Researcher: The target is a bleomycin resistance protein from Bacteroidota, and the binder is a nanobody.

Target sequence: MKIIPILRCNDLKEAVAFYTNVLDFTLKYPNDSDNKWAIDLIKNDAEILLTSMDGTPRIAIIVRVDDVDALFKKYIDRGLTVPNNPDSPVHNAPINQTWGMREFYVNDPSGNTLRFTAPID

Starting nanobody: QVQLQESGGGLVQPGGSLRLSCAASGDLSNVNVMGWYRQSPGKQRELVATINTYGYAYHVYSVKGRFTISRENAKNAWYLQMNSLKPEDTGVYYCHAGFKDGSSSWGQGTQVTVSS

Predicted structure:
């Protein structure tokens, strides 16, 4: 069984650019790049569906990874902008959470949140 | 192996415009994204705008509506049109090429100075 999250986008082309250019996702179907309603993206085993269709709520998804610090550094090198928000340290850099996970959060341009997480140790 | 060379930087008054150009040479077959980054004194290099090979462009919020990335595939070039420049836009601007394997090539940088 496989779960594919649907992420609502305010601007589908902008969202595709963020995921492909900053977060290193690729189009699952390269010949479908001019689709105006929905684009499937993949990275490793992960698959997401970006949609501009009304009625899809904004969501948070948990992305389990091997090394949150290495991935964060790679995303910063790709131009991920951190908000420098003192009220949300986990958006600024990886931190250790009290439930035994090391995490950082990324908000996409449309208000969806990716929570990148790995066990501490 | 890709070499990148920027041009078009300089000194400009607030509210003015500049157009940065990036000329790329070498093997571009594995380039996935093209972009512009900037570095202000004492700060980390930050993304300004990117465009991928499908034509999807992303601009960071601080420049959205003022800056426009574009590309010209026939010349292996991409551009940053910079309008309504502000003093906080001052910095060294770097041309960027991102490869499918996640690696990067960078230009040498061009200085943009917006006088206060």
């Amino acid at each position: 069984m496989k779960i594919i999250p649907i992420l609502r986008c305010n601007d589908l082309k902008e969202a595709v650019a963020f995921y492909t250019n900053v977060l290193d996702f690729t189009l699952k179907y390269p010949n479908d790049s001019d689709n105006k309603w929905a684009i499937d993206l993949i990275k490793n085993d992960a698959e997401i569906l970006l949609t501009s269709m009304d009625g899809t709520p904004r969501i948070a998804i948990i992305v389990r990874v091997d090394d949150v610090d290495a991935l964060f550094k790679k995303y910063i090198d790709r131009g991920l902008t951190v908000p420098n928000n003192p009220d949300s340290p986990v958006h600024n850099a990886p931190i250790n959470q009290t439930w035994g996970m090391r995490e950082f959060y990324v908000n996409d341009p449309s208000g969806n949140t990716l929570r990148f997480t790995a066990p501490i140790d | 192996q890709v070499q990148l060379q920027e041009s078009g930087g300089g000194l400009v008054q607030p509210g003015g415009s500049l157009r940065l150009s990036c000329a790329a040479s070498g093997d571009l077959s594995n380039v996935n994204v093209m972009g512009w980054y900037r570095q202000s004194p004492g700060k980390q290099r930050e993304l300004v705008a990117t465009i991928n090979t499908y034509g999807y462009a992303y601009h960071v919020y601080s420049v959205k509506g003022r800056f426009t990335i574009s590309r010209e595939n026939a010349k292996n070039a991409w551009y940053l049109q910079m309008n309504s420049l502000k003093p906080e836009d001052t910095g060294v601007y770097y041309c960027h090429a991102g490869f499918k394997d996640g690696s990067s090539s960078w230009g040498q940088g061009t200085q943009v100075t917006v006088s206060s």

Numbering runs sequentially along each chain, not by an antibody scheme. Where is the site?

Modeller: All structures and binding changes here are computational predictions, not observations. The nanobody's CDR2 loop lies along the target helix spanning K13 to V22 and reaches the following loop. Its framework and CDR3 meet a second patch around target R78 and G79.

Researcher: How does Y to T at position 58 alter recognition of the target?

Modeller: Predicted recognition worsens. This CDR2 tyrosine rests against target E14, A17, F18 and P109, and with threonine no reliable binding arrangement emerges. The short side chain probably cannot cover that surface. The starting design remains the incumbent, our best so far and the basis of the next variant.

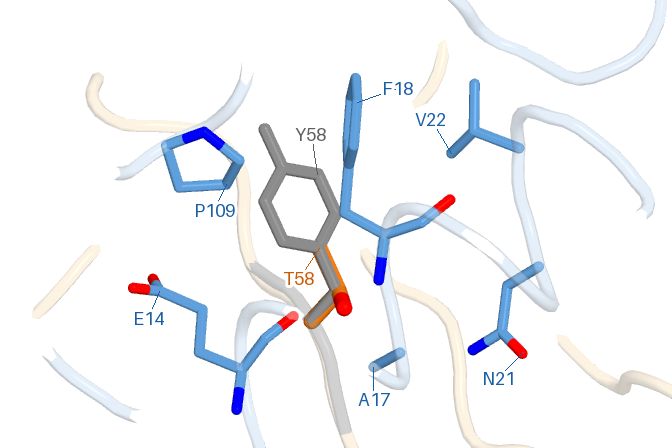
Y to T at position 58, overlaid on the earlier pose, with the old side chain gray, the new orange, and target residues including A17 and F18 blue. Throughout, dashed lines are the polar contacts of just the one model drawn; the text follows the consensus of the predictions, so the two can differ.

Researcher: Does Y to P at position 54, with A to G at position 57, improve binding?

Modeller: No, predicted binding is worse. The tyrosine touches target L27, while the alanine only grazes target E14 and A17. The variant's placement is uncertain. Proline restricts a backbone and glycine loosens it, so either could disturb CDR2.

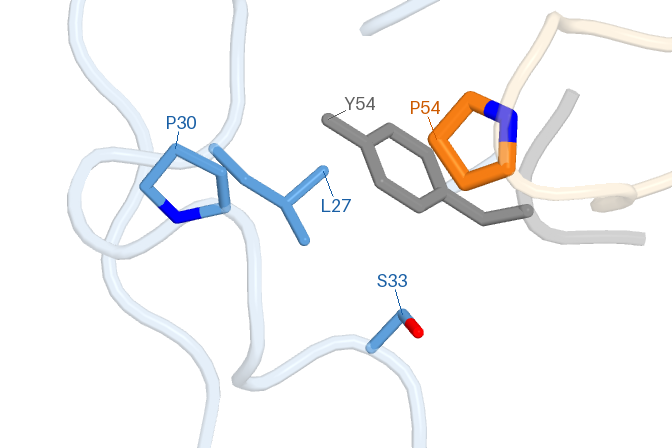
Y to P at position 54, beside target L27, P30 and S33.

Researcher: Is Y to E at position 56 harmful or helpful?

Modeller: Harmful, the prediction suggests. The tyrosine lies against target K13, V16, A17 and S33, and hydrogen bonds to the backbone of that serine. Glutamate brings charge to a partly nonpolar patch, and the variant has no convincing fit.

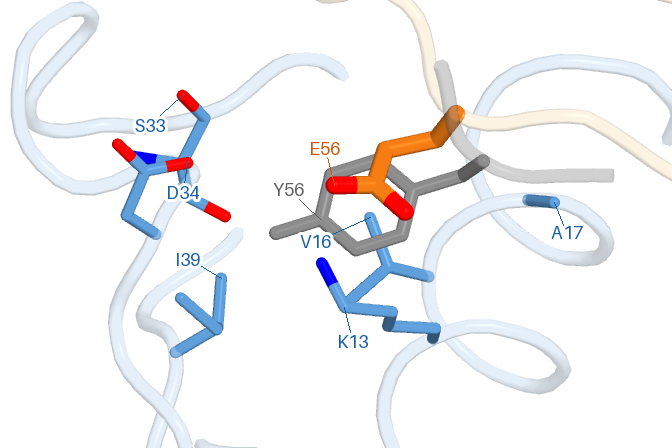
Y to E at position 56, near target K13, V16 and S33.

Researcher: What does Y to D at position 56 do to affinity?

Modeller: Nothing meaningful; predicted affinity holds steady and the incumbent stays. Yet the same ring is lost and the placement is again unreliable. The contacts don't explain why aspartate fares differently from glutamate, and charge alone cannot be the reason.

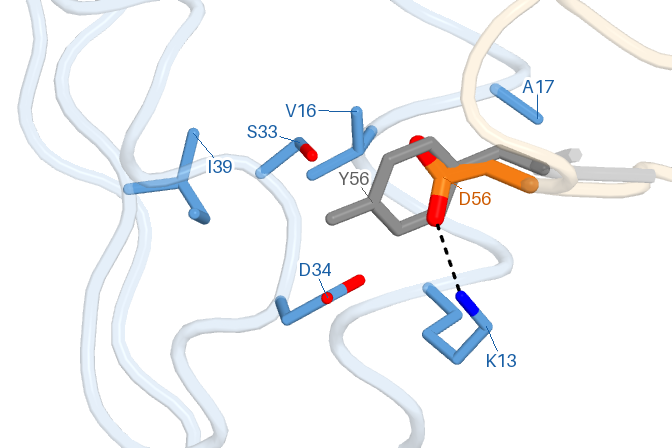
Y to D at position 56, near target K13, V16 and S33.

Researcher: Is T to S at position 50 favourable or unfavourable for binding?

Modeller: Favourable, as modelled, and it becomes the incumbent. This CDR2 threonine presses against target N21 and hydrogen bonds to it. Serine, a methyl group smaller, bonds to it through both side chain and backbone. Binder Y58 now reaches target N21 and binder Y54 reaches target P30, while framework Y37 trades target R78 and G79 for D77. The smaller residue may let its neighbours settle differently.

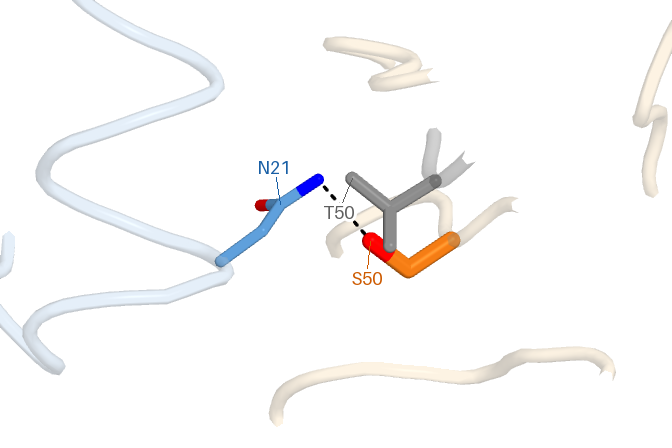
T to S at position 50, beside target N21.

Researcher: How do V to F at position 33 and Y to F at position 56 alter recognition?

Modeller: Predicted recognition improves, and both carry forward. Position 33, in CDR1, switches from target N21 to R78. At position 56, dropping the hydroxyl costs the bond to the target's S33 backbone, but the ring keeps its neighbours and adds the nonpolar target L27. Binder Y58 gains a bond to the target's G79 backbone, while binder F99 loses its bond to target R78. Neither change can be credited alone.

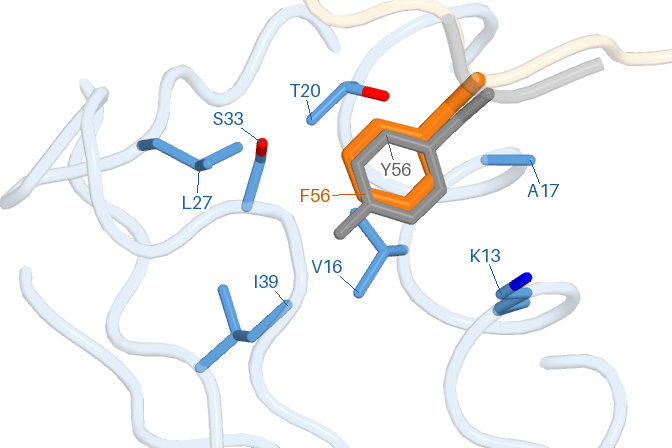
Y to F at position 56, among target V16, A17, L27 and S33.

Researcher: Does the reversal, S to T at position 50, improve binding?

Modeller: No, it makes computed binding worse. In this incumbent the serine only brushes target N21, whereas threonine contacts it and forms a hydrogen bond. However, the nanobody shifts. Among other rearrangements, binder Y37 moves its bond from the backbone of target D77 to that of R78, and binder L47 loses target R78. The local gain seems to compromise the wider fit.

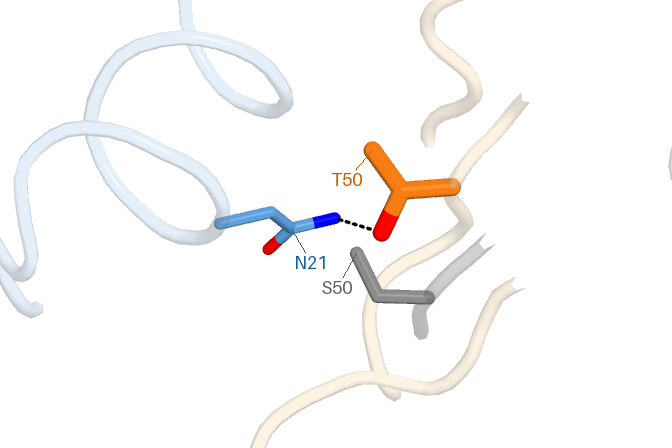
S to T at position 50, beside target N21.

Researcher: Is F to I at position 33 harmful or helpful?

Modeller: Helpful, by prediction, giving a new incumbent. Phenylalanine leans on target R78, while isoleucine sits against target N21. A compact, branched side chain may suit the space beside the helix better.

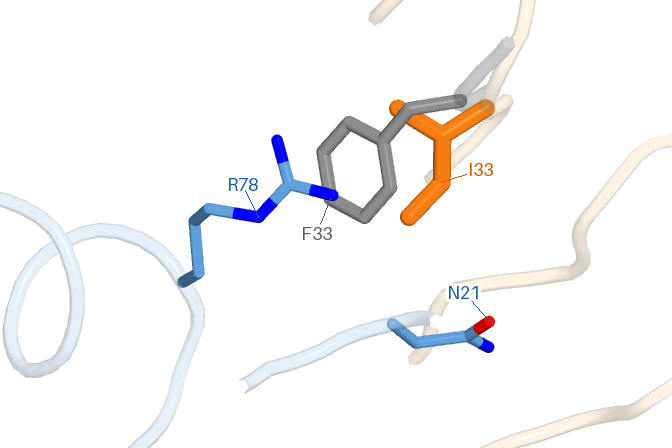
F to I at position 33, with target N21 and R78.

Researcher: What do I to E at position 33, F to I at position 56 and A to Y at position 57 do to affinity?

Modeller: They lower predicted affinity sharply, leaving no dependable pose. A charge replaces the nonpolar contact with target N21, the ring spanning target V16, A17 and L27 disappears, and bulk arrives where alanine skims the helix. Any of these could contribute.

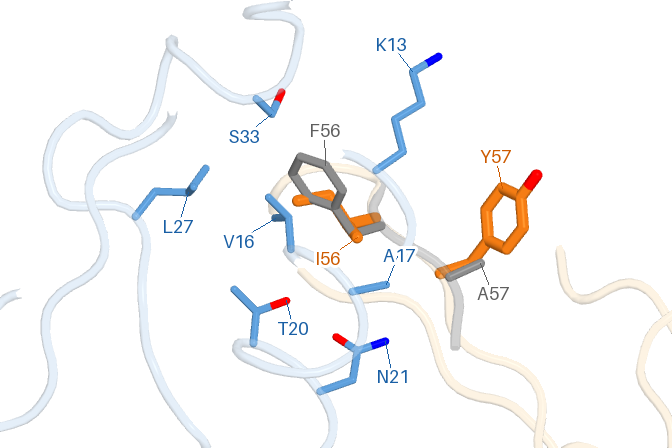
F to I at position 56 and A to Y at position 57, near target V16, A17 and N21.

Researcher: Is Y to F at position 58 favourable or unfavourable?

Modeller: Neither; it looks neutral in the model and is not kept. The bond to the target's G79 backbone and the contact with target A17 go, but the ring still covers target F18, N21, V22 and G79. The hydroxyl appears dispensable.

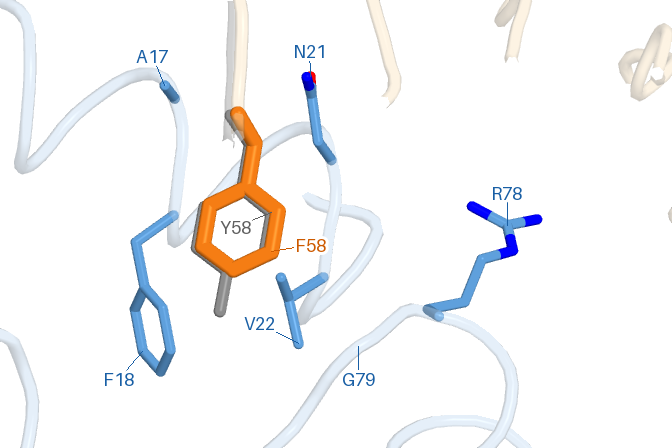
Y to F at position 58, with target F18, V22 and G79.

Researcher: How does Y to N at position 54, together with Y to F at position 58, alter recognition?

Modeller: Predicted recognition is essentially unchanged, so the incumbent stands. Asparagine keeps target L27 but loses P30, and phenylalanine retains the tyrosine's packing without its hydrogen bond. Position 54 apparently needs no ring.

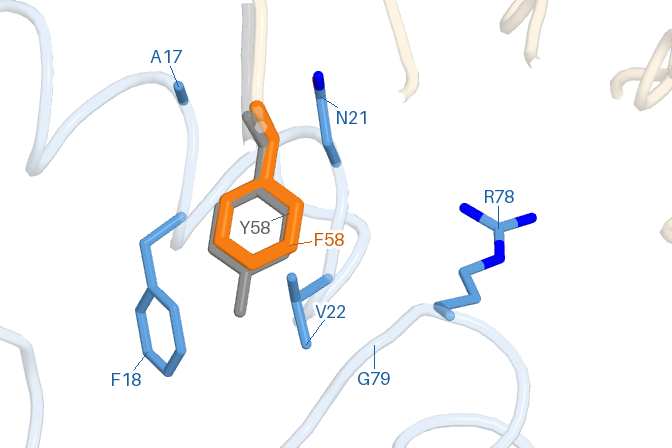
Y to F at position 58, with target A17, F18 and N21.

Researcher: Does I to Y at position 33 improve binding?

Modeller: No, modelled binding worsens. Tyrosine gives up target N21 to lie against target R78 and hydrogen bond to it. Both aromatics tried here reach that arginine and trail isoleucine, suggesting that the helix contact is worth more.

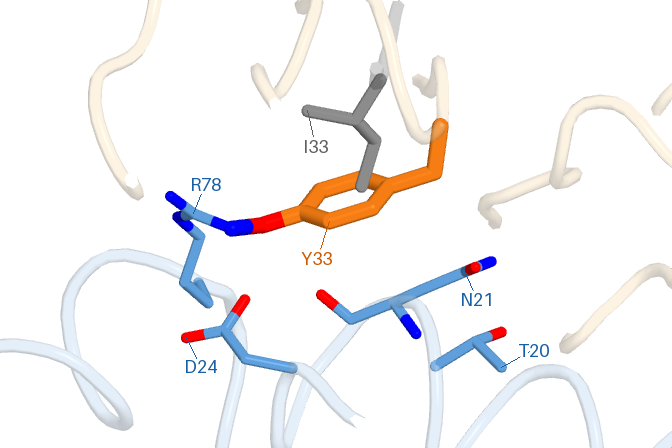
I to Y at position 33, near target N21 and R78.

Researcher: Are I to V at position 33, S to R at position 50 and Y to F at position 58 harmful or helpful together?

Modeller: Very harmful, by prediction, with no trustworthy placement. The phenylalanine is neutral alone, and valine contacts target N21 in the starting design. Suspicion therefore falls on arginine crowding the spot where serine bonds to target N21, though this variant does not isolate it.

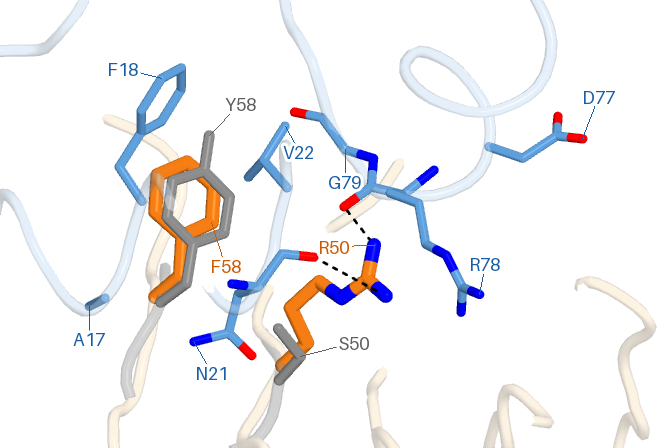
Y to F at position 58 and S to R at position 50, near target N21, R78 and G79.

Researcher: What does T to I at position 53 do to affinity?

Modeller: Expected affinity holds steady, and the change is not kept. Neither side chain makes lasting contact with the target. Neighbouring binder Y54 picks up target S33, without evident benefit.

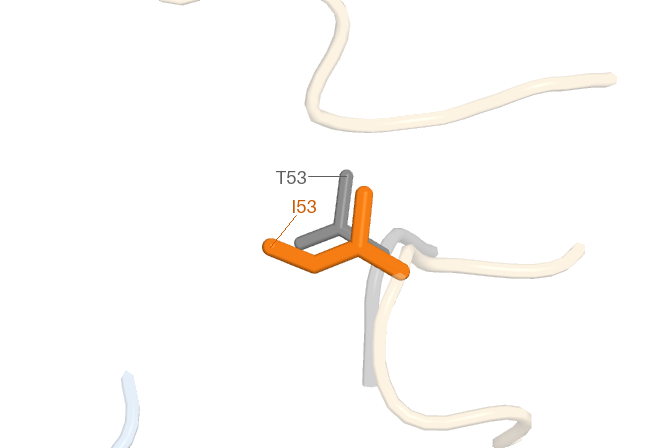
T to I at position 53, with no target residue close enough to draw.

Researcher: Are I to L at position 51 and N to Q at position 52 favourable or unfavourable?

Modeller: Strongly unfavourable, as computed, and the pose becomes uncertain. The isoleucine hardly meets the target, but the asparagine hydrogen bonds to target T20 and N21. Glutamine's extra carbon may misplace the amide, or leucine may alter the loop's support.

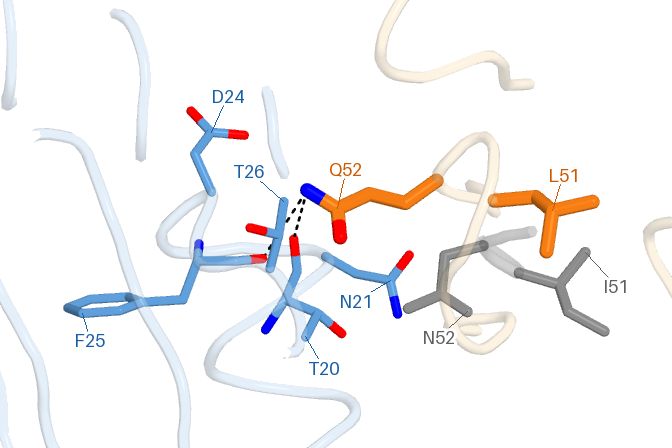
I to L at position 51 and N to Q at position 52, near target T20 and N21.

Researcher: How do F to Q at position 56 and Y to E at position 58 alter recognition?

Modeller: Predicted recognition worsens greatly, with no credible docking. The two rings cover the target helix from K13 to V22. Flexible polar side chains probably cannot replace that broad surface, though their separate effects are unresolved.

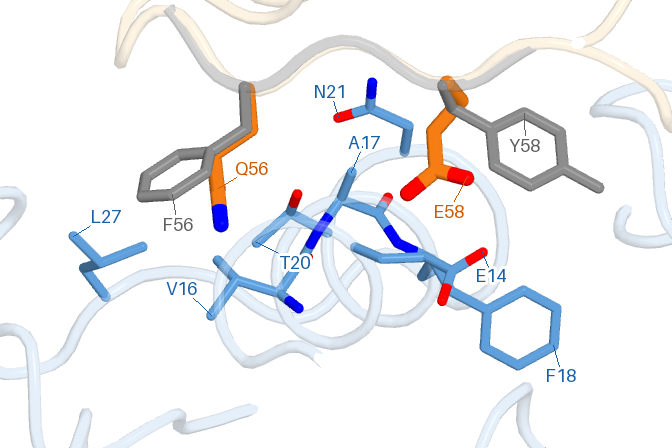
F to Q at position 56 and Y to E at position 58, overlaid on the earlier pose near target V16, A17 and F18.

Researcher: Do Y to N at position 54, Y to F at position 58 and G to R at position 98 improve binding?

Modeller: Yes, predicted binding improves, and all three enter the incumbent. The first two are neutral as a pair, which points to the CDR3 arginine. Where glycine makes no stable contact, it bonds to the target's N21 backbone and lies against target R78. That reach apparently outweighs having two positive charges close together. Binder F56 also gains target I39, while binder N52 loses its bond to target N21.

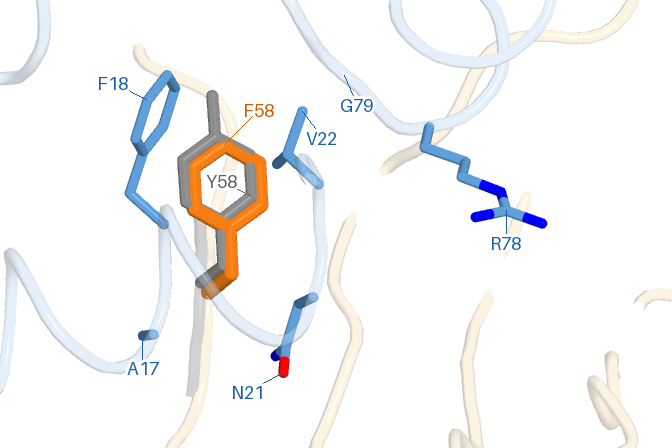
Y to F at position 58, with target F18, N21 and G79.

Researcher: Is F to W at position 56 harmful or helpful?

Modeller: Harmful, the model suggests, so phenylalanine stays. Tryptophan keeps target K13, V16, A17 and S33 but loses L27 and I39, and binder N54 also loses target L27. The larger ring may fit less snugly into this nonpolar patch.

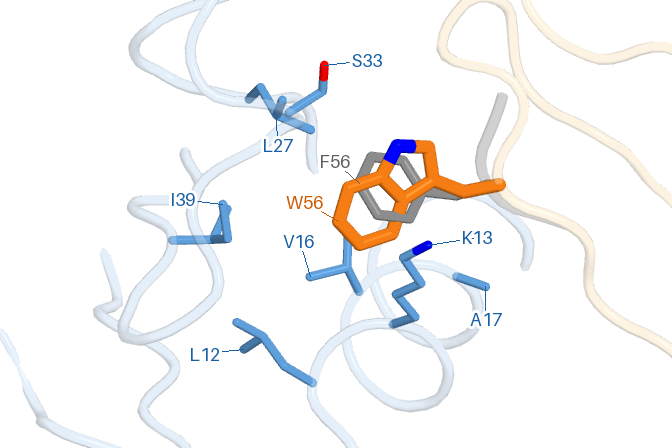
F to W at position 56, among target V16, L27 and I39.

Researcher: Which design is best overall?

Modeller: The incumbent with binder I33, S50, N54, F56, F58 and R98. It is predicted to bind far better than the start, and its interface is modelled with confidence.

Its sequence: QVQLQESGGGLVQPGGSLRLSCAASGDLSNVNIMGWYRQSPGKQRELVASINTNGFAFHVYSVKGRFTISRENAKNAWYLQMNSLKPEDTGVYYCHARFKDGSSSWGQGTQVTVSS

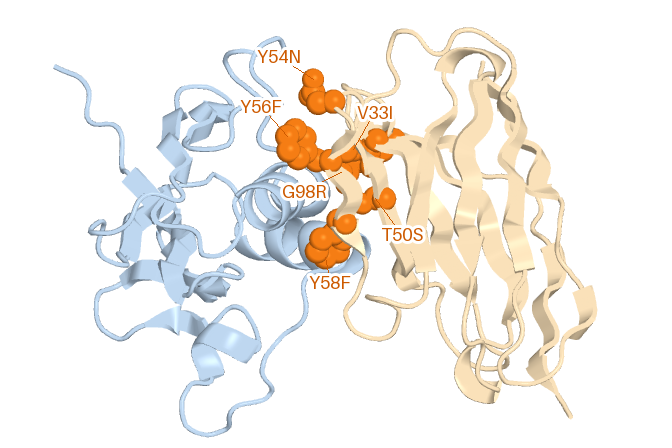
The final complex, with the target pale blue, the binder pale orange and side chains that differ from the start as orange spheres.

Researcher: What does this target want from a binder?

Modeller: The predictions favour two aromatic rings along the helix: phenylalanine at position 56, reaching target V16, L27 and I39, and phenylalanine or tyrosine at 58, over target F18 and V22. Around target N21 they favour isoleucine at 33, a small serine at 50 and an arginine at 98 long enough to reach its backbone. Binder N52 bonds to target T20. The framework adds contacts whose importance is untested, including a salt bridge from binder K64 to target E14.

Position 53 tolerates isoleucine and 54 tolerates asparagine. The predictions discourage aromatics at 33, extra bulk at 50, tryptophan or glutamate at 56, and losing the ring at 58. Proline at 54 and glutamine at 52 are suspect, though seen only alongside other changes. Overall, they favour a close fit around the helix above simply adding hydrogen bonds.